# Mutating a nanobody against an iron dependent repressor

Target, an iron dependent repressor from Eubacteriales: MANRIALTAANIRYLLALKTLEKEGAGTRSVDIASSLGLSKPSVHNMMNTFTEMGLVSKNAYGAAFLTELGNETANRYVRYYDSVEGLLKGSFPGAGDVGSATCYLLAEMPEASLEALCRRTEAGKAE

Starting binder, a 121-residue nanobody: QVQLQESGGGLVQPGGSLRLSCAASGRKFSFYDMSWFRQAPGKEREFVATASWIGGSTFYADSVQGRFTVSRDNAKNTVYLQMNSLKPEDTAVYYCAIEGWDGSGEKKSYWGQGTQVTVSS

The predicted pose of the binder on its target:
């Protein structure tokens, strides 16, 4: 089993956003990340440094950020977790306006094994 | 300045179809949920559908499940609602809502002015 990285809610939000922005083969420039997320350049810089230290991101010679193999593996797991928890929250609280922050906090606080179990249960229900 | 503009409403017979659009301007909303709500005369505003910003996930109120389809086009900064098999109970003003969290704890919500959908024979 690969080593699991502890992620904050903010880490999860940004990792998932980076996964969404990733262009095949081209990576993502920090300026595009900042504009897409509505964040300052220093905040994006700090987050990219954090992700680099965690081994989730690398940069090419042109300053574009790429998800590493570990970054992609981690992001793909958290996309699944996000989808399941978001669905649970929307189903339990119909009409809730902002489940995104609650979703990220739940993902950050719950053991990954519990999130994985939730995903398997939720995905089985959808597969009818 | 952020502005949301709904379009596509109108009068339609029961069993008919309509497609609503909501185009956002002023900033990109690729990382925000895009949703539809509706309000019939004398009733509370109610949730209809959401296109999640991630994973292609969609969510529907029970009353429209299987009849309505929400989708989004991030390049056009636009959310759509395809409404099929319309019933008189679907008569309402339909509102576009774009909502999200930037990771700092502060929430943002933006609402359109609404478009009327009337289903009557």
């Amino acid at each position: 089993m690969a080593n699991r990285i502890a992620l904050t809610a903010a880490n999860i939000r940004y990792l998932l956003a980076l996964k969404t922005l990733e262009k095949e083969g081209a990576g993502t420039r920090s300026v595009d990340i900042a504009s897409s997320l509505g964040l300052s350049k220093p905040s994006v810089h700090n987050m990219m440094n954090t992700f680099t230290e965690m081994g989730l991101v690398s940069k090419n010679a042109y300053g574009a950020a790429f998800l590493t193999e570990l970054g992609n593996e981690t992001a793909n797991r958290y996309v699944r977790y996000y989808d399941s928890v978001e669905g649970l929250l929307k189903g339990s609280f119909p009409g809730a306006g902002d489940v995104g922050s609650a979703t990220c906090y739940l993902l950050a606080e719950m053991p990954e094994a519990s999130l994985e179990a939730l995903c398997r249960r939720t995905e089985a229900g959808k597969a009818e | 300045q952020v502005q949301l503009q709904e379009s596509g409403g109108g009068l339609v017979q029961p069993g008919g179809s309509l497609r609503l659009s909501c185009a956002a301007s002023g900033r990109k909303f690729s990382f925000y949920d895009m949703s539809w709500f509706r309000q019939a005369p004398g009733k509370e505003r109610e949730f209809v559908a959401t296109a999640s910003w991630i994973g292609g996930s969609t969510f529907y109120a029970d009353s429209v499940q299987g009849r309505f389809t929400v989708s989004r086009d991030n390049a056009k900064n636009t959310v759509y609602l395809q409404m099929n098999s319309l019933k008189p109970e679907d008569t309402a003003v339909y509102y576009c809502a774009i909502e999200g969290w930037d990771g700092s704890g502060e929430k943002k919500s933006y609402w359109g002015q609404g478009t009327q959908v009337t289903v009557s024979s």

The site is largely helical, taking in target residues from A9 to L21, S35 to L37, V79 to G91 and S101 to Y105, plus loops at G38–L39 and P94–D98. It mixes nonpolar side chains with charged ones such as R13, D83, E86, K90 and D98. Numbering is sequential along each chain and follows no antibody scheme.

All structures and binding outcomes here are computed predictions, and none has been measured. Each trial mutates the binder and is compared with the best design so far.

## Trial 1: F31→V and S57→R

What happens with a smaller side chain in CDR1 and a positive one in CDR2?

Result: The pair is expected to enhance affinity greatly, and both mutations are kept. V31 touches the same target residues as the phenylalanine did (A17, T20, L21, S36 and L37), and binder Y32 now reaches target L37. R57 turns a hydrogen bond with target D83 into a salt bridge, despite lying near the target's positive K126. Either mutation could be responsible.

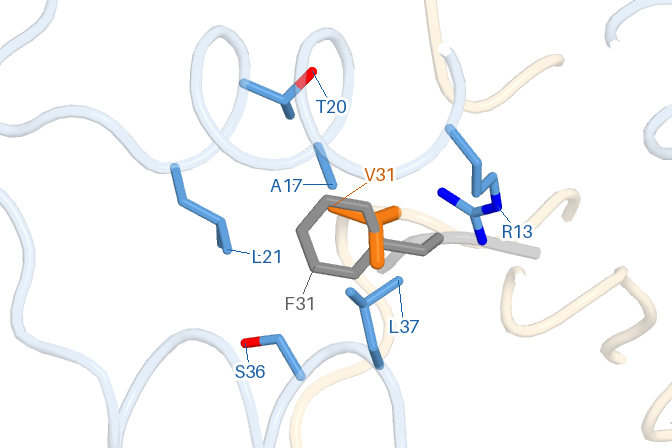
F31→V beside target R13, A17, T20, L21, S36 and L37, with the old side chain gray, the new one orange and target residues blue. Throughout, dashed lines are the polar contacts of just the one model drawn; the text goes by what most predictions agree on, which may be fewer bonds.

## Trial 2: V31→F, D102→G and S109→T

How does restoring phenylalanine fare alongside two CDR3 mutations?

Result: This is expected to be a much weaker binder and is set aside. Beforehand, V31 sits in its largely nonpolar patch, D102 rests on target L39, and S109 has no lasting contact. The mutant cannot be placed reliably on the target, so contacts offer no explanation.

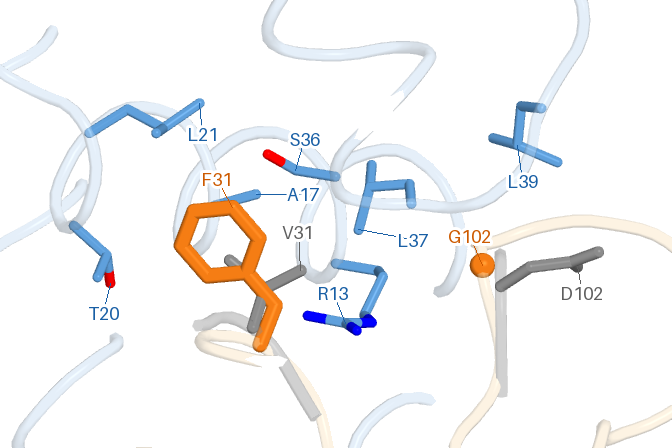
V31→F and D102→G, with target R13, A17, L21, L37 and L39.

## Trial 3: D102→S

Does the charge at this CDR3 position matter?

Result: Affinity is expected to stay about the same, and D102 remains. Serine lies against target L39 just as aspartate does, which suggests that the charge contributes little.

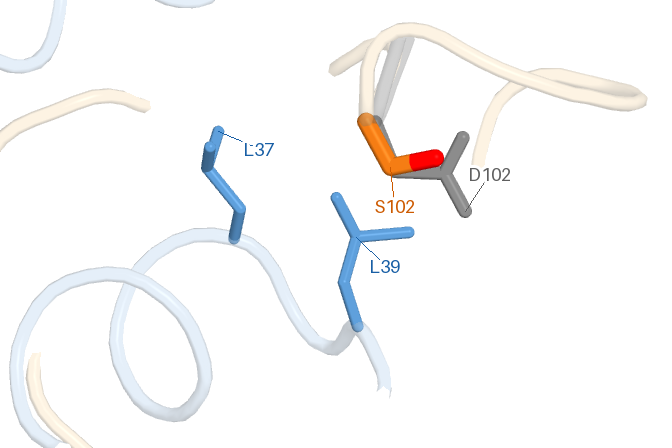
D102→S near target L37 and L39.

## Trial 4: V31→F, W101→Y and K107→R

What if phenylalanine in CDR1 comes with tyrosine and arginine in CDR3?

Result: Together they are expected to reduce affinity, so none is adopted. R107 forms a salt bridge with target D98, which the lysine only grazes. However, Y101 loses the tryptophan's contacts with target A9, R13 and C104, and F31 lacks the valine's backbone hydrogen bond to target R13. These losses may outweigh the new charge pair.

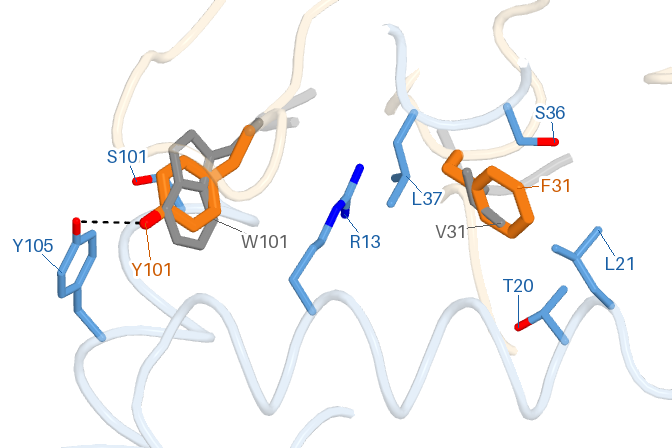
V31→F and W101→Y, with target R13, L21, L37, S101 and Y105.

## Trial 5: K28→P

What does proline do in CDR1?

Result: A stronger binder is expected, and P28 joins the best design so far. The lysine only brushes target S35 and S36, whereas proline settles against S35, and binder R27 gains contact with target G38. Proline restricts the backbone and may steady the loop in a suitable shape.

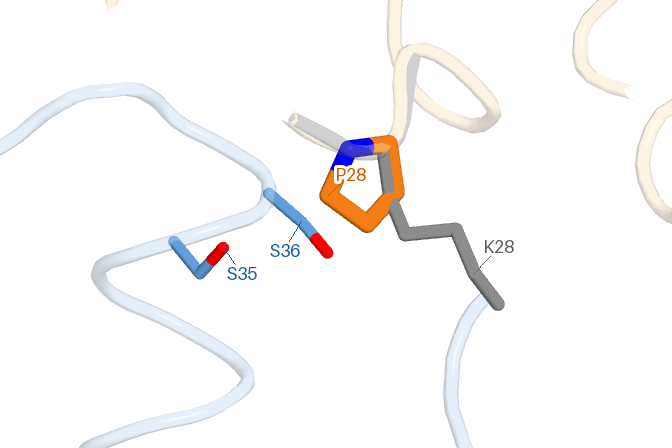
K28→P beside target S35 and S36.

## Trial 6: R27→F, T50→M and F59→R

How do one mutation in CDR1 and two in CDR2 fare together?

Result: They are expected to reduce affinity sharply and are dropped. No reliable complex emerges. The mutations remove R27, which hydrogen-bonds to the backbone of target S36, and F59, which covers target E86, G87 and K90, while T50 has little contact to lose. Arginine near target K90 might be repelled, but the cause is unresolved.

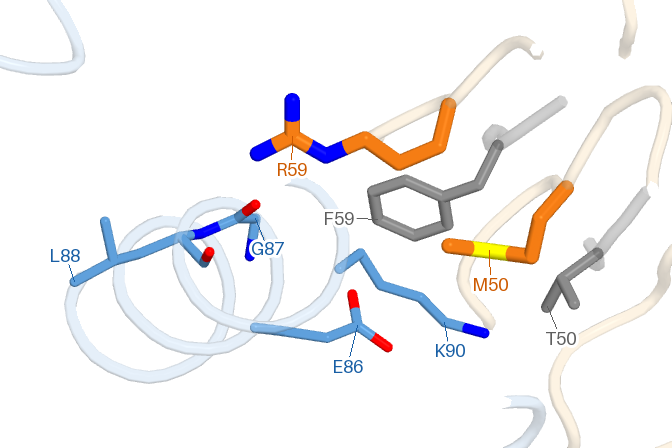
F59→R and T50→M, with target E86, G87, L88 and K90.

## Trial 7: S30→N and G55→H

What comes of larger polar residues in CDR1 and CDR2?

Result: Little change in affinity is expected, and neither is kept. Both replace residues with little or no contact. N30 hydrogen-bonds to target S36, and H55 reaches target V79 and D83, while binder K108 loses its bond to target G38. New hydrogen bonds may only repay the cost of displacing water.

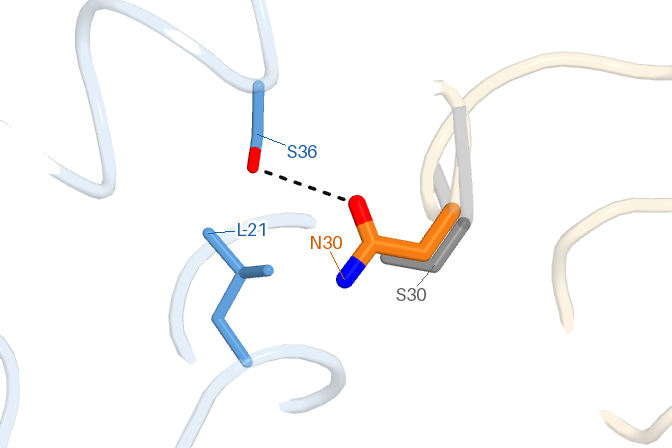
S30→N near target L21 and S36.

## Trial 8: Y32→V

Can valine stand in for this CDR1 tyrosine?

Result: The mutant is expected to be a far weaker binder, so Y32 stays. Tyrosine lies against target L37 and hydrogen-bonds to its backbone, while valine makes no lasting contact. Binder V31 also loses its bond to target R13, and binder W101 leaves target A9, suggesting that the tyrosine helps position its neighbors.

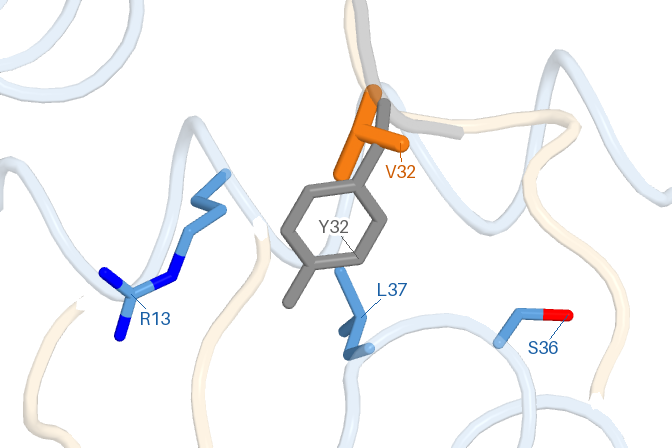
Y32→V with target R13, S36 and L37.

## Trial 9: T50→D, I54→L and K107→S

What follows from aspartate and leucine in CDR2 with serine in CDR3?

Result: This combination is expected to enhance affinity and becomes the best design so far. D50 forms a salt bridge with target K90, which threonine scarcely reaches. L54 keeps the isoleucine's contacts with target L16, V79 and Y82. S107 hydrogen-bonds to target D98, where lysine is only loosely engaged, and binder framework residues F37 and F47 meet target G95 and P94. The closer polar pairing is a plausible cause, though no mutation is tested separately.

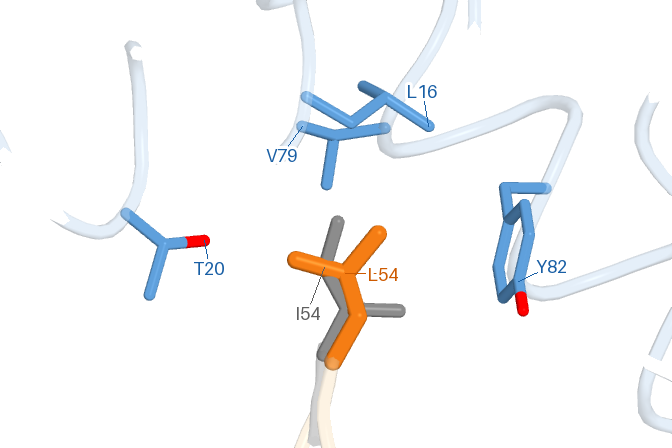
I54→L among target L16, T20, V79 and Y82.

## Trial 10: S52→G, F59→Y and D102→R

How do two CDR2 mutations fare with a charge reversal in CDR3?

Result: A weaker binder is expected, and the set is dropped. Glycine lacks the hydroxyl that lets S52 hydrogen-bond to target E86 and K90. Y59 keeps target K90 but loses G87. R102 trades target Y14 and L39 for a salt bridge with target D98, which apparently does not compensate.

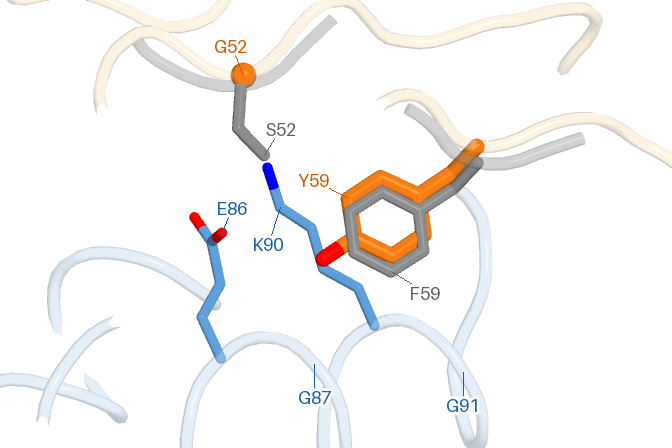
F59→Y and S52→G, with target E86, G87, K90 and G91.

## Trial 11: W53→L

Can leucine replace the CDR2 tryptophan?

Result: A large reduction in affinity is expected, so W53 stays. Tryptophan lies against target L16, A17 and Y82 and hydrogen-bonds to Y82. With leucine, no dependable binding position is found, probably because it supplies neither the broad ring nor a side-chain hydrogen bond.

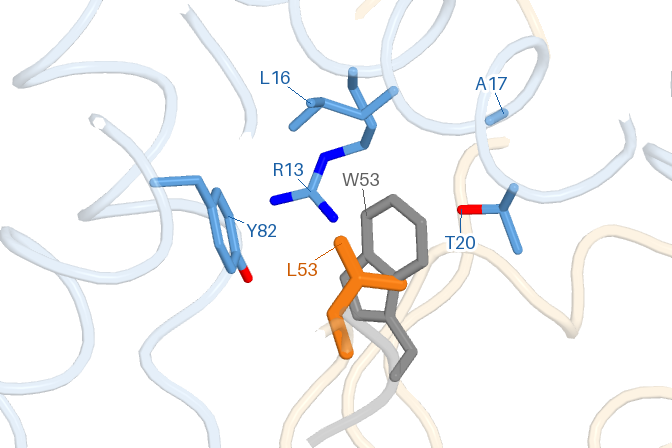
W53→L with target R13, L16, A17, T20 and Y82.

## Trial 12: V31→F

What does phenylalanine do here on its own?

Result: It is expected to reduce affinity, and V31 is retained. Position 31 keeps the same target partners, but binder P28 loses target S35 and S36, and binder R27 loses its bond to S35. The larger ring may push the neighboring loop away. This suggests that valine contributes to the predicted gain in trial 1.

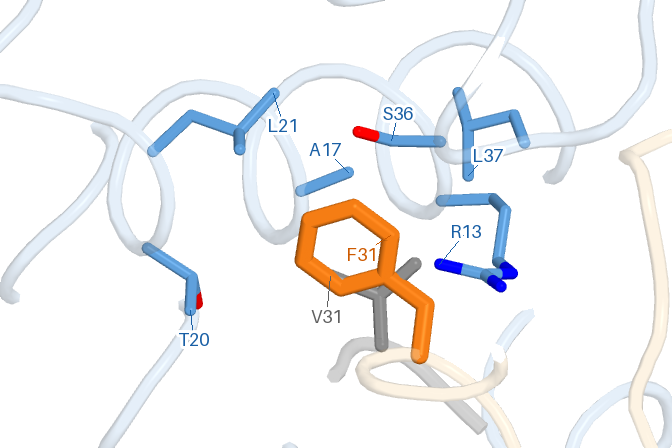
V31→F beside target R13, A17, T20, L21, S36 and L37.

## Trial 13: L54→H and S107→I

What if a CDR2 position turns polar and a CDR3 position nonpolar?

Result: The pair is expected to give a weaker binder and is not kept. H54 leaves target L16 and bonds to target D83, while binder R57 loses its salt bridge there, perhaps through competition. I107 still touches target D98 but loses the serine's hydrogen bonds. Either change could account for the outcome.

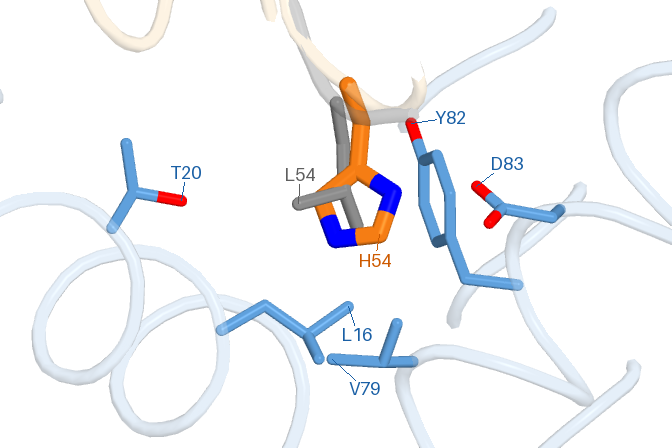
L54→H with target L16, T20, V79, Y82 and D83.

## Trial 14: L54→Y, R57→P and F59→N

How does CDR2 respond to three mutations at once?

Result: They are expected to reduce affinity greatly, and all are discarded. The modelled complex is too uncertain to interpret. The original residues span target L16, V79, Y82, D83, G87 and K90, so much is altered at once, and proline cannot reproduce the arginine's salt bridge.

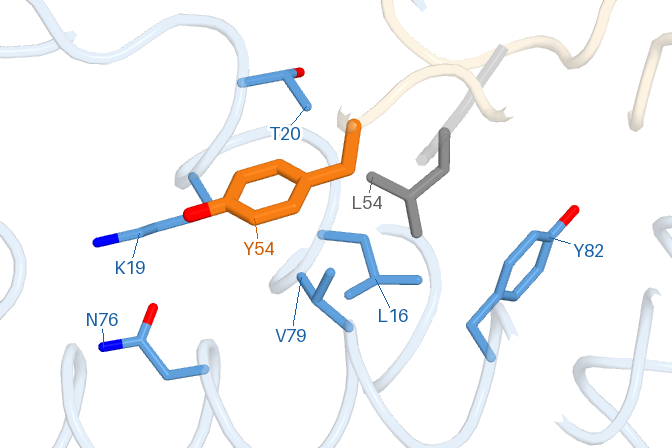
L54→Y with target L16, T20, V79 and Y82.

## Trial 15: W101→I

Can isoleucine take the place of the CDR3 tryptophan?

Result: This is expected to be a weaker binder, so W101 stays. Isoleucine keeps target R13 and S101 but loses A9, A10, C104 and Y105, and binder D102 loses target Y14 and L39. As with tyrosine in trial 4, the smaller side chain seems unable to span the two helices fully.

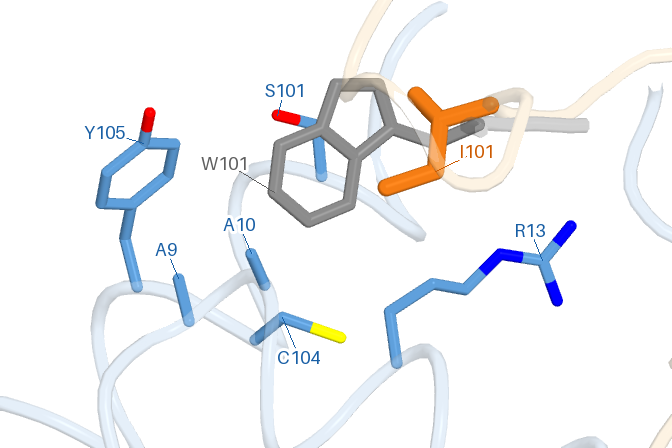
W101→I among target A9, A10, R13, S101, C104 and Y105.

## Trial 16: Y32→A and F59→I

What happens when aromatic residues in CDR1 and CDR2 become aliphatic?

Result: A much weaker binder is expected, and neither mutation is kept. A32 loses the hydrogen bond to target L37, and I59 keeps target K90 but not G87. Binder V31 again loses its bond to target R13. The resemblance to trial 8 points toward the missing tyrosine, although I59 may contribute.

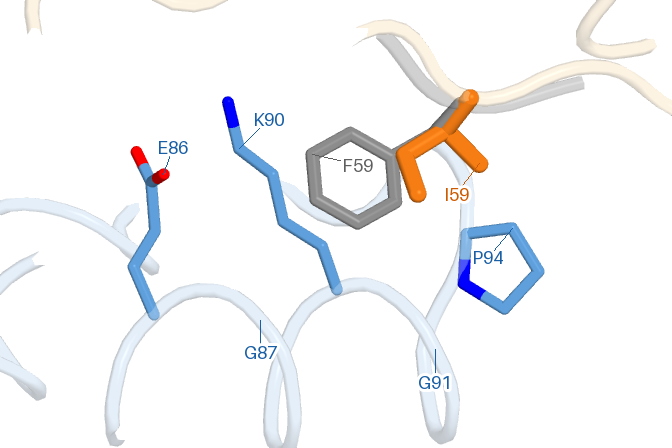
F59→I near target E86, G87, K90, G91 and P94.

## Trial 17: R57→H, G103→L and S107→T

How does histidine in CDR2 fare with two larger CDR3 residues?

Result: The three are expected to reduce affinity and are not adopted. L103 packs against target A10, Y14 and L39, where glycine makes little contact. However, H57 offers target D83 a hydrogen bond in place of a salt bridge, T107 loses the serine's backbone bond to target D98, and binder D102 loses its bond to target Y14. The added packing appears not to offset these losses.

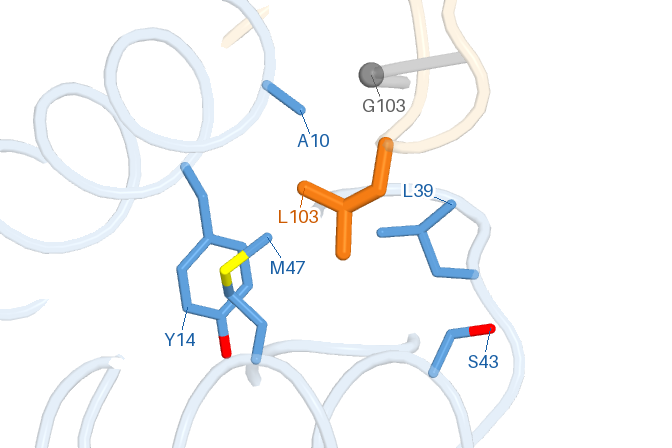
G103→L with target A10, Y14, L39, S43 and M47.

## The best design

The best design overall comes from trial 9 and carries K28→P, F31→V, T50→D, I54→L, S57→R and K107→S. It is expected to be a much stronger binder than the starting nanobody, and its interface is predicted with confidence.

Final sequence: QVQLQESGGGLVQPGGSLRLSCAASGRPFSVYDMSWFRQAPGKEREFVADASWLGGRTFYADSVQGRFTVSRDNAKNTVYLQMNSLKPEDTAVYYCAIEGWDGSGESKSYWGQGTQVTVSS

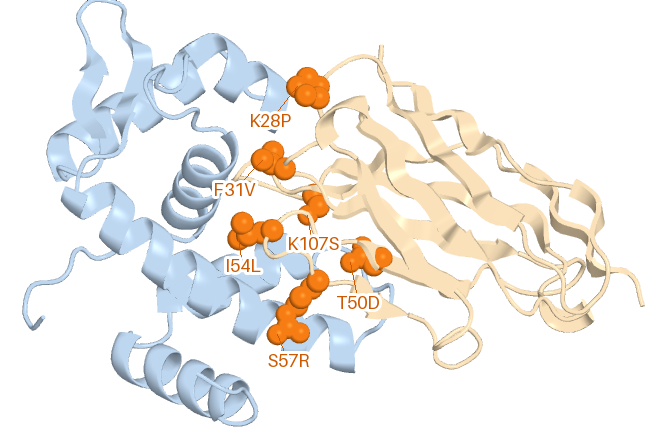
The final complex, with the target pale blue, the binder pale orange and side chains that differ from the start as orange spheres.

## What this target wants from a binder

The predictions favor three aromatic anchors on the binder: Y32 at target L37, W53 against target L16, A17 and Y82, and W101 between the helices bearing target R13 and Y105. In CDR1, they also favor a compact valine at 31 and proline at 28.

Other preferences rest on combined mutations and are less certain. They include binder R57 opposite target D83, binder D50 and S52 by target K90, and a small hydrogen-bonding serine at 107 for target D98. An aliphatic residue at 54 suits target L16 and V79, and phenylalanine at 59 covers target G87 and K90.

The predictions argue against shrinking the aromatic anchors, putting a bulky ring at 31, or adding a salt bridge or extra packing at the cost of existing contacts.